# Substitutions in a helical minibinder against a Flavobacterium lipocalin-like protein

The binder covered a surface made largely of loops and neighbouring strands on its target, a lipocalin-like domain-containing protein from Flavobacterium. Exposed nonpolar side chains lay there among polar groups and accessible stretches of backbone.

Target sequence: MKKLLSLSFLFIVFAANAQIKVAKAEAKPIIIGKTGTTSLNTVEVTKTGDLVTFKYQNDNKPQVAEFKTFSFRDIDGALEGFYGLIIEGFTNLPKEDIKIELPKETVNLQYTKSMNIARVKMKISYNNGDEGGVTVWLTKKQIDAIFGKS

Starting binder, 81 residues: SEREEEIENLRFHIAFHEENIRNDEEFLGEIEAALLLYGAASEENPAEYAKGQEDAEDLRQQIAAYREIVAGLRRELAALQ

Structure prediction before any mutation:
Amino acid sequence: MKKLLSLSFLFIVFAANAQIKVAKAEAKPIIIGKTGTTSLNTVEVTKTGDLVTFKYQNDNKPQVAEFKTFSFRDIDGALEGFYGLIIEGFTNLPKEDIKIELPKETVNLQYTKSMNIARVKMKISYNNGDEGGVTVWLTKKQIDAIFGKS
Amino acid sequence: SEREEEIENLRFHIAFHEENIRNDEEFLGEIEAALLLYGAASEENPAEYAKGQEDAEDLRQQIAAYREIVAGLRRELAALQ
């Protein structure tokens, strides 16, 4: 008799749980860093879970207000590694682009120096065939800001 | 309203291009300051000085192009206000 009551209670619990589906909470993006004025960000880096997203003003089309993105997962310190590659470029000032291959994009880092002022431009090619994009020229100080470095 | 939305869209596009101008003006200011310093000693590195002058002129032309776009957008905005 008591075991049959326990089985009936088990069925009631299952019926109640069949209507309860826990929606997976979507992680809120965390701003890693940004550069730009109070009006708009020239480049912004966010992280949602392990997904790092760069949102940038596309400088290929100055007549159109267009933002583009590229992203990668921060596995094995990939974000800090990306920062390190950019900073090595400021140290070395290579004449040829530094090519960084991401899962869905390729980022070419182009360096220039004028009157001892070094700058980098990120040139993004999209593997899916979408039109490429470029950032404005960025100083080391601006790179430090977008990666959350003081 | 549609008019208010159009006004806000124009303000967004103006702000977008003004940010590009401000970024370029910061770089131009740094180059111009360096040229002024090296202008006093330009005989020591005339090729770098000439390149710096070219870079500054390219930035001036790019800023002028952005300013023309902004001026057009501001005229459109004024017509709605």

The binder's first helix ran from a patch formed by target Leu40, Ala65 and Phe67, past Thr37, to Arg119 and Met115. Its second helix met target Ser114 and the loop carrying Asp59 and Gln63. All structures and binding outcomes described here were computed, and none was measured. Each mutant was built on and compared with the best design so far, called the reference.

## 1. F16V

F16V left predicted affinity about the same and was not kept. In helix 1, binder Phe16 had lain against target Gln57, Ala65, Glu66 and Phe67. Valine gave up Glu66 and a backbone hydrogen bond to Gln57 but reached target Leu40, while binder Asn20 gained a hydrogen bond to Gln57. A smaller hydrophobic side chain apparently sufficed on this patch.

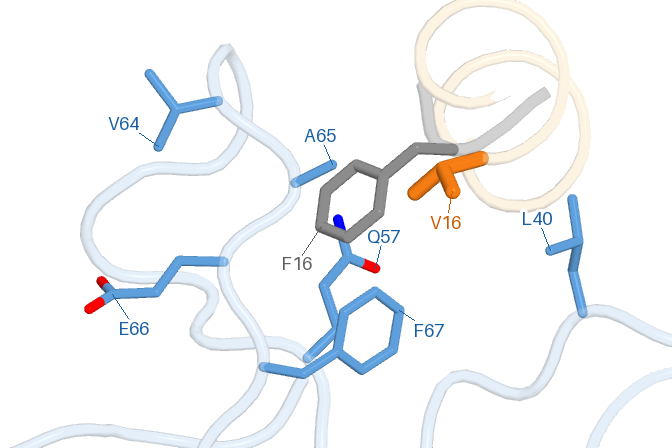
F16V, with the old side chain in gray, the new one in orange and target residues, including Leu40, Gln57, Ala65 and Phe67, in blue. Dashes in these pictures mark polar contacts in a single prediction; only those that persist from model to model count as bonds in the text.

## 2. N23D

N23D caused a large predicted loss. Binder Asn23, in helix 1, had hydrogen-bonded to target Gln142, and the mutant could not be placed reliably on the target. Aspartate has nearly the same shape but is negatively charged and cannot donate a side-chain hydrogen bond; either difference may have been responsible.

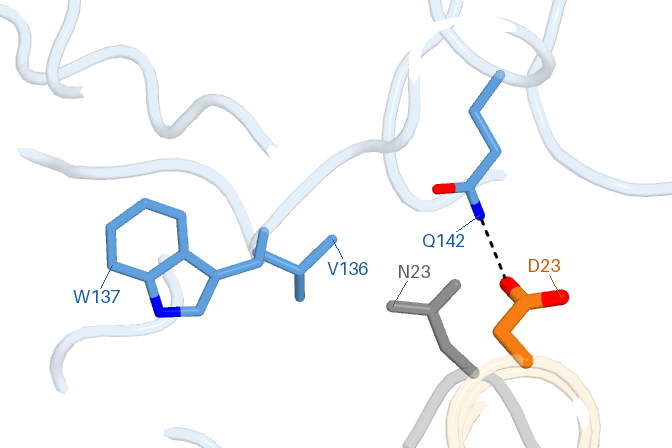
N23D beside target Val136, Trp137 and Gln142.

## 3. E48V

E48V was expected neither to help nor to hurt, and the reference stood. Binder Glu48, in helix 2, only grazed target Met115 and Asn116, and valine only grazed Met115. The position seemed too peripheral for the removal of its charge to matter.

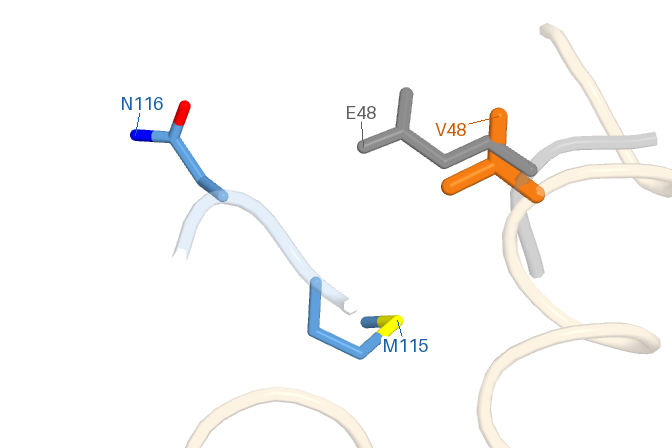
E48V near target Met115 and Asn116.

## 4. E30H

Predicted affinity decreased with E30H. Binder Glu30, in helix 1, had made only marginal contact with target Ile117, yet the mutant had no dependable binding arrangement. That slight contact did not explain the loss.

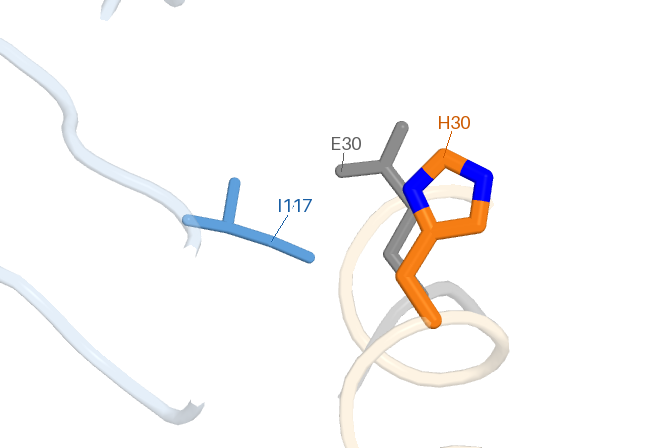
E30H with target Ile117.

## 5. D55N

D55N was expected to hurt binding severely. Binder Asp55 had linked helix 2 to target Ser114 through a hydrogen bond, and with asparagine the binder's placement became uncertain. A carboxylate generally accepts a hydrogen bond from a hydroxyl more strongly than an amide does, which may be why similar size was not enough.

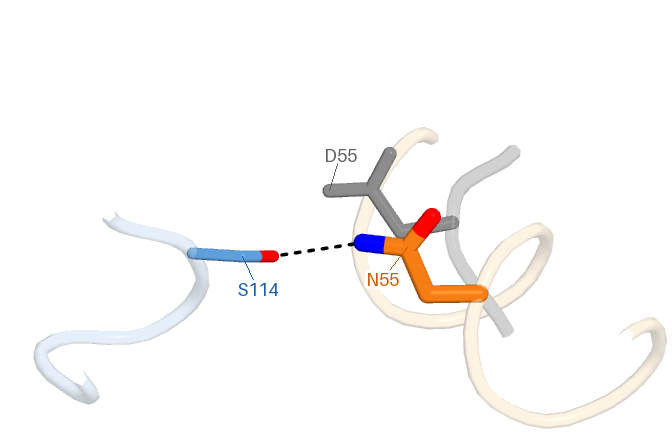
D55N with target Ser114.

## 6. E5R

The charge reversal E5R made no appreciable difference to predicted affinity and was not carried forward. Neither side chain held a lasting contact with the target from this site early in helix 1. Binder Phe16 lost its packing against target Glu66, with no evident cost.

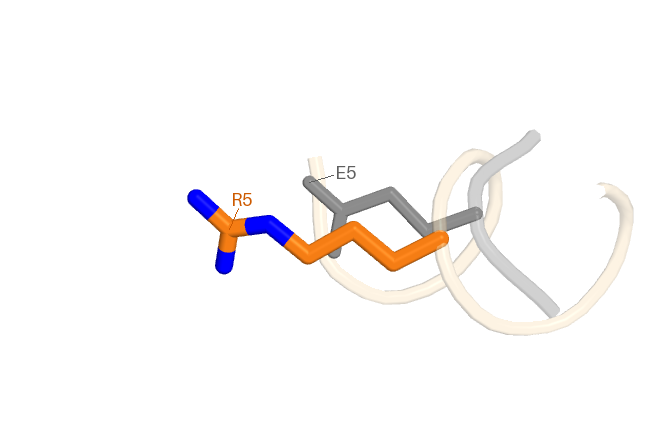
E5R, with no target residue close enough to be drawn.

## 7. G52Y

G52Y produced a predicted loss. Binder Gly52, in helix 2, had lain just within reach of target Ser114 and Met115, and no reliable complex emerged for the mutant. Glycine may have left room for this part of the target that a bulky tyrosine ring would have filled.

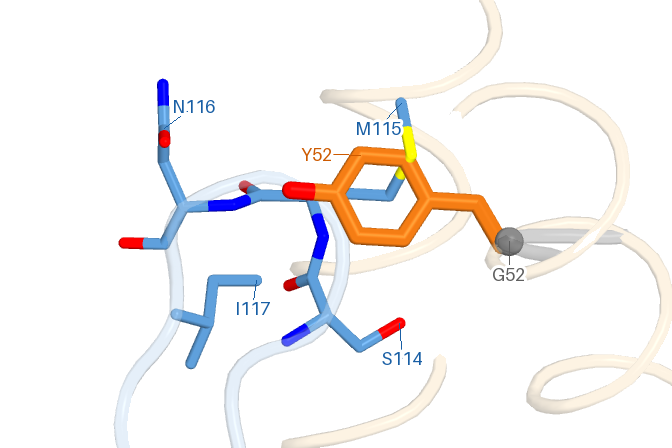
G52Y laid onto the earlier design's pose, with target Ser114, Met115, Asn116 and Ile117.

## 8. N23H

N23H gave a predicted gain and became the reference. The hydrogen bond from binder Asn23 to target Gln142 gave way to packing against target Val136 and a hydrogen bond to the backbone of Trp137. Elsewhere, binder Ala15 met target Leu40, while binder His17 lost its hydrogen bond to the target Pro62 backbone and its packing on Gln63. Histidine offers a flat ring and a hydrogen-bond donor, both absent from aspartate, and probably suited a site where a nonpolar side chain adjoined exposed backbone.

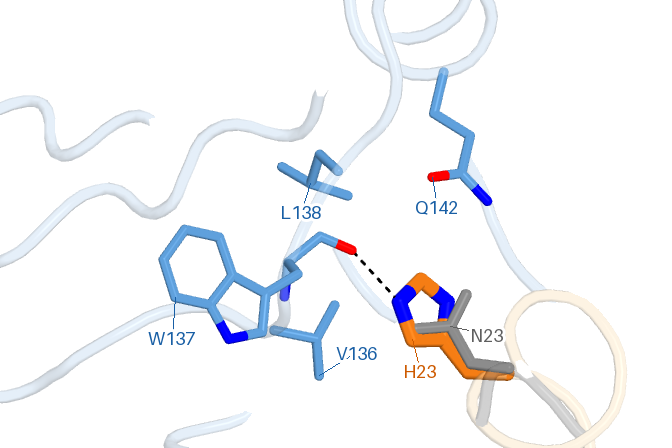
N23H among target Val136, Trp137, Leu138 and Gln142.

## 9. F12W

With F12W, predicted affinity decreased. In the reference, binder Phe12 in helix 1 rested on target Leu40 and Phe67. Tryptophan kept Phe67 but exchanged Leu40 for Ala65, and binder Glu19 lost its packing against target Thr42. The larger ring may have fitted the patch less well and shifted the helix.

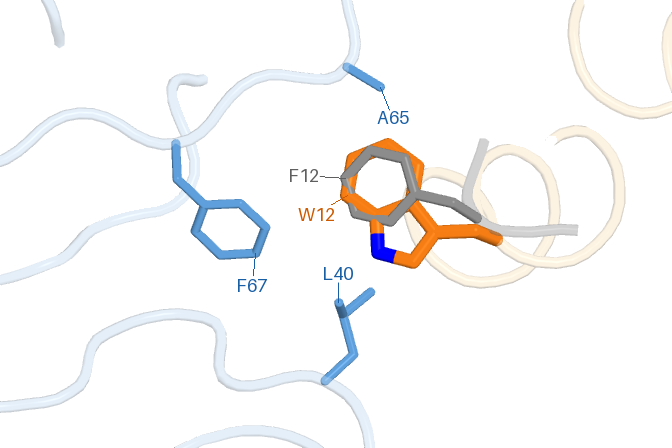
F12W beside target Leu40, Ala65 and Phe67.

## 10. H13Q

H13Q was expected to help, and it joined N23H in the reference. Binder His13, in helix 1, had packed against target Ala65, whereas glutamine only brushed it in this mutant. No new interaction appeared, so the contacts left the gain unexplained.

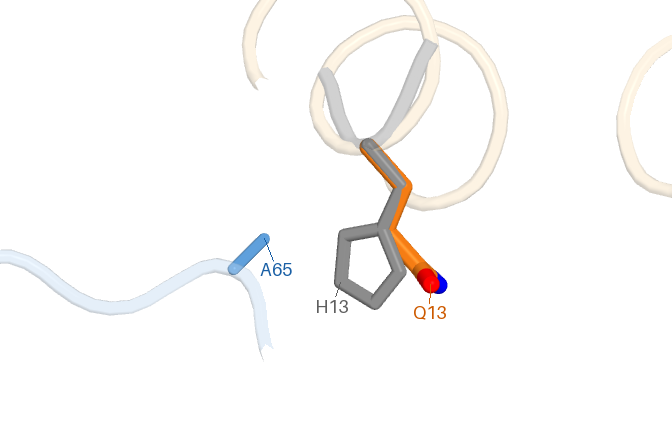
H13Q with target Ala65.

## 11. H17F

Predicted affinity increased with H17F, which was carried forward. Binder His17, in helix 1, had been only loosely in touch with target Pro62, Gln63 and Ala65. Phenylalanine settled against Gln63, Val64 and Ala65. Its nonpolar ring probably covered this target loop more effectively, extending the hydrophobic face formed by binder Phe12 and Phe16.

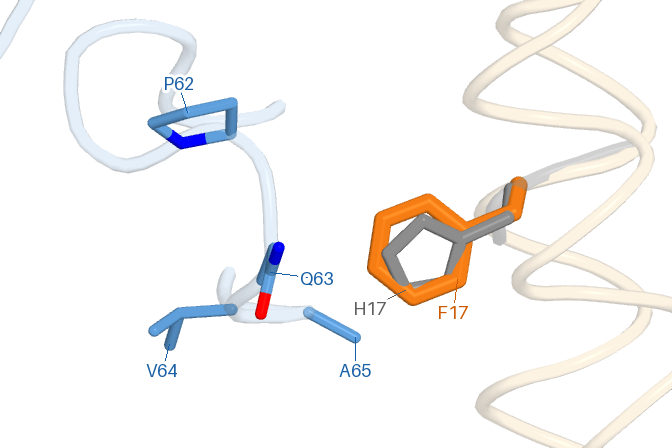
H17F beside target Pro62, Gln63, Val64 and Ala65.

## 12. Q62R

Q62R led to a predicted loss. Binder Gln62, in helix 2, had no persistent partner on the target, whereas arginine formed a salt bridge with target Asp59. Binder Tyr66 gained packing on target Pro62, but binder Phe17 left target Ala65. Binder Phe16 reached target Val64 while losing Glu66 and its backbone hydrogen bond to Gln57. The new charge pair may not have repaid this rearrangement around the loop.

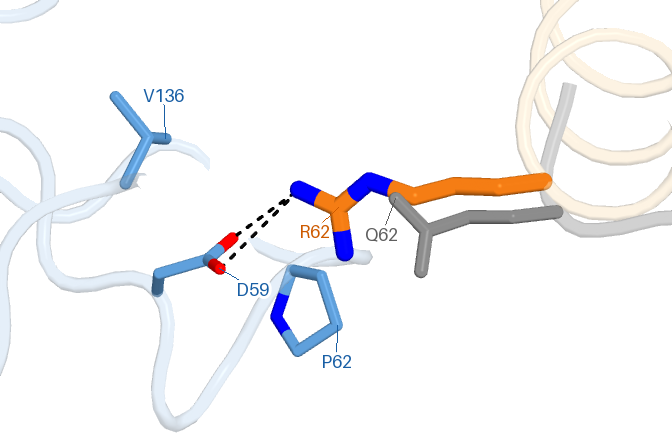
Binder substitution Q62R with target Asp59, Pro62 and Val136.

## 13. E30P

A large predicted loss followed E30P. Proline packed against target Ile117, where binder Glu30 had only skimmed Ile117 and Thr139. Hydrogen bonds appeared from binder Glu26 to target Gln142 and from binder Lys51 to the target Lys113 backbone, but binder Phe12 and Phe16 both lost contacts. Proline lacks the backbone NH that sustains a helix, so it plausibly distorted helix 1. The earlier loss with histidine suggested that glutamate itself also contributed something.

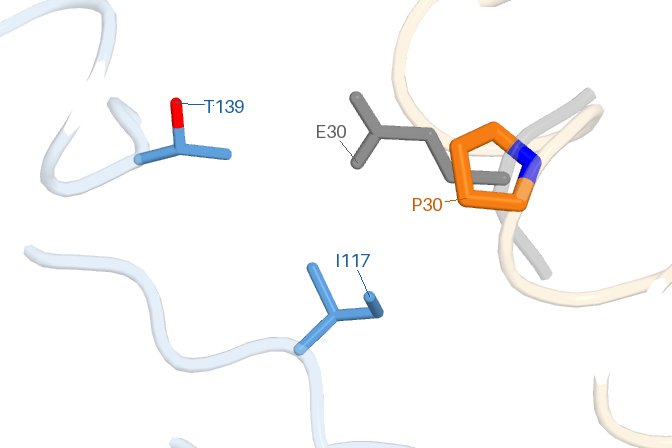
E30P near target Ile117 and Thr139.

## 14. F17V

Predicted affinity decreased sharply with F17V. Binder Phe17 had covered target Gln63, Val64 and Ala65, while valine maintained no contact. Binder Phe16 also lost contacts, and binder Glu19 lost its hydrogen bond to the target Thr37 backbone. Together with the histidine comparison, this suggested that position 17 needed reach as well as hydrophobicity.

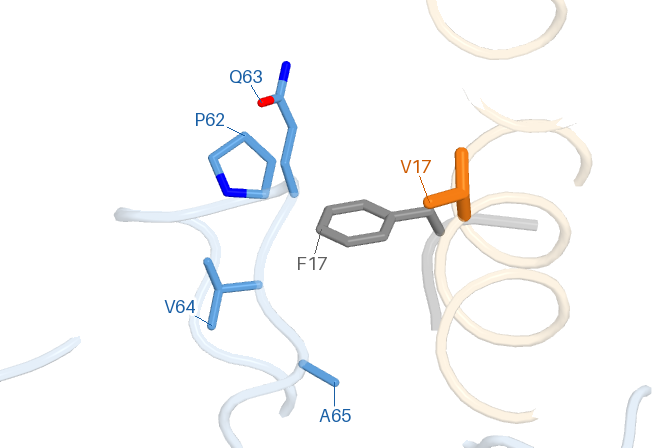
F17V beside target Pro62, Gln63, Val64 and Ala65.

## 15. D55E

D55E brought a large predicted loss. Like binder Asp55, glutamate hydrogen-bonded to target Ser114, and it added a salt bridge with target Arg119. Binder His23 and Glu26 gained hydrogen bonds to target Gln142, but binder Phe17 lost target Val64, and binder Phe16 shifted as it had with Q62R. The extra methylene may have displaced the binder. Since asparagine had also been unfavorable, both the charge and the length of aspartate appeared to matter.

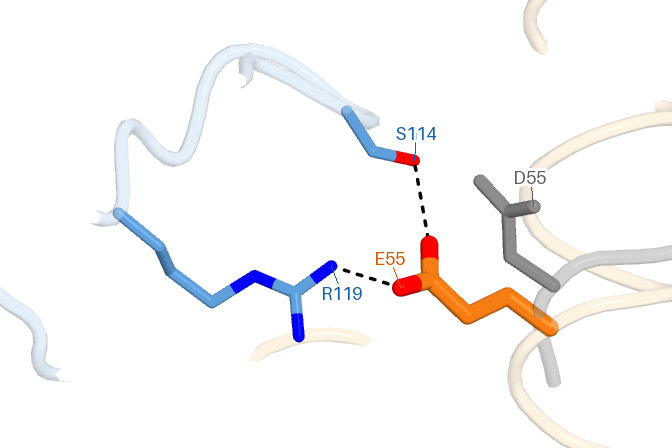
D55E with target Ser114 and Arg119.

## 16. F27D

F27D was expected to hurt greatly. Binder Phe27, in helix 1, had lain across target Ile117 and Arg119. Aspartate still touched Arg119 and formed a salt bridge with it, but no longer reached Ile117, and binder Phe12 and Phe16 lost contacts further along the helix. An ion pair was probably poor compensation for a ring that covered isoleucine and arginine together.

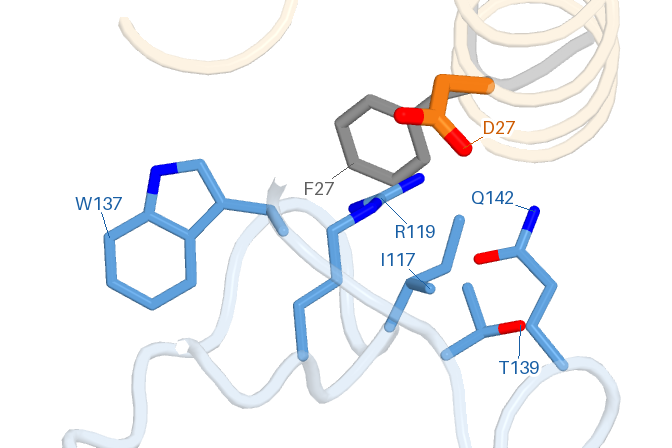
F27D among target Ile117, Arg119, Trp137, Thr139 and Gln142.

## 17. F16R

F16R decreased predicted affinity by a wide margin. Arginine at binder position 16 kept target Gln57 and Ala65, reached Leu40, and hydrogen-bonded to the backbone of Asn58, Lys61 and Val64. It gave up target Glu66 and Phe67, however, and binder Phe17 and Ile69 lost packing on the adjoining loop. Valine had been tolerated in the starting design, so the likelier cause was a long, charged side chain intruding on the hydrophobic face, rather than removal of the ring.

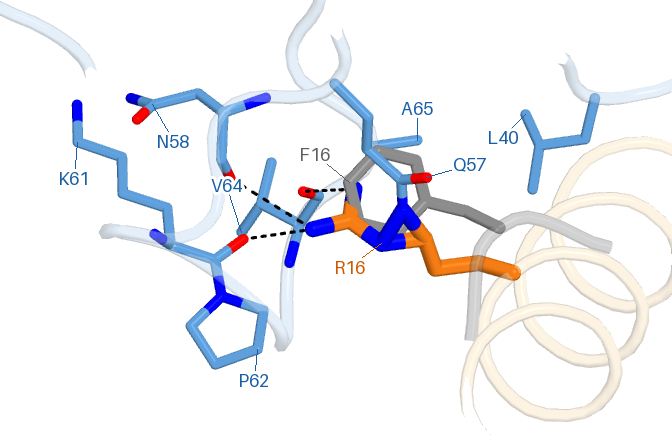
F16R among target residues including Leu40, Gln57, Asn58, Lys61 and Val64.

## 18. N20K

N20K yielded a predicted gain and was kept. Binder Asn20, in helix 1, had hydrogen-bonded to target Gln57. Lysine instead lay along Gln57, hydrogen-bonded to the target Asn58 backbone and formed a salt bridge with target Asp59. Its flexible chain seemed to deliver a positive charge to this loop without costing contacts elsewhere, unlike arginine at binder position 62.

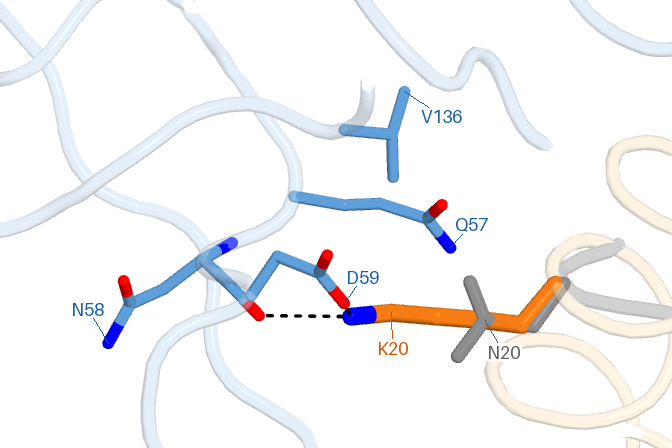
N20K with target Gln57, Asn58, Asp59 and Val136.

## The final design and what the predictions favored

The best design was H13Q+H17F+N20K+N23H. It showed a large predicted gain over the start, and its interface was modelled with confidence.

Final binder: SEREEEIENLRFQIAFFEEKIRHDEEFLGEIEAALLLYGAASEENPAEYAKGQEDAEDLRQQIAAYREIVAGLRRELAALQ

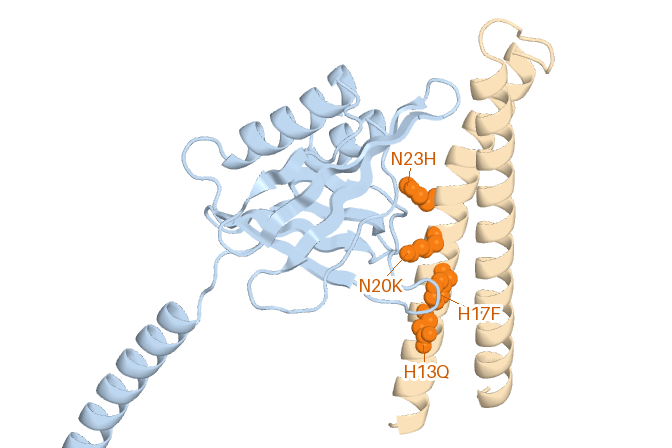
The final complex, with the target in pale blue, the binder in pale orange and the side chains of H13Q+H17F+N20K+N23H as orange spheres.

The predictions favored a hydrophobic face on helix 1, with binder Phe12, Ala15, Phe16 and Phe17 covering target Leu40 and the stretch from Gln63 to Phe67. Phenylalanine was preferred to tryptophan at position 12 and to histidine or valine at 17, while position 16 tolerated valine but not arginine. Further along, binder Phe27 covered target Ile117 and Arg119. Binder Ile31, Ala34, Leu35 and Tyr38 gathered around target Met115, and binder Glu19 held the target Thr37 backbone, although these positions were never varied.

Among the binder's polar positions, the predictions favored Lys20 reaching target Asn58 and Asp59, His23 against target Val136 and the Trp137 backbone, and the short carboxylate of Asp55 at target Ser114. Binder Gln13 and Glu30 were also preferred, for reasons the contacts did not reveal.

The predictions disfavored a bulky ring at binder position 52, proline at 30, and aspartate at 23 or 27. Added salt bridges and hydrogen bonds were no guarantee of a predicted gain: the new salt bridge that accompanied one was the one that left the existing hydrophobic packing intact.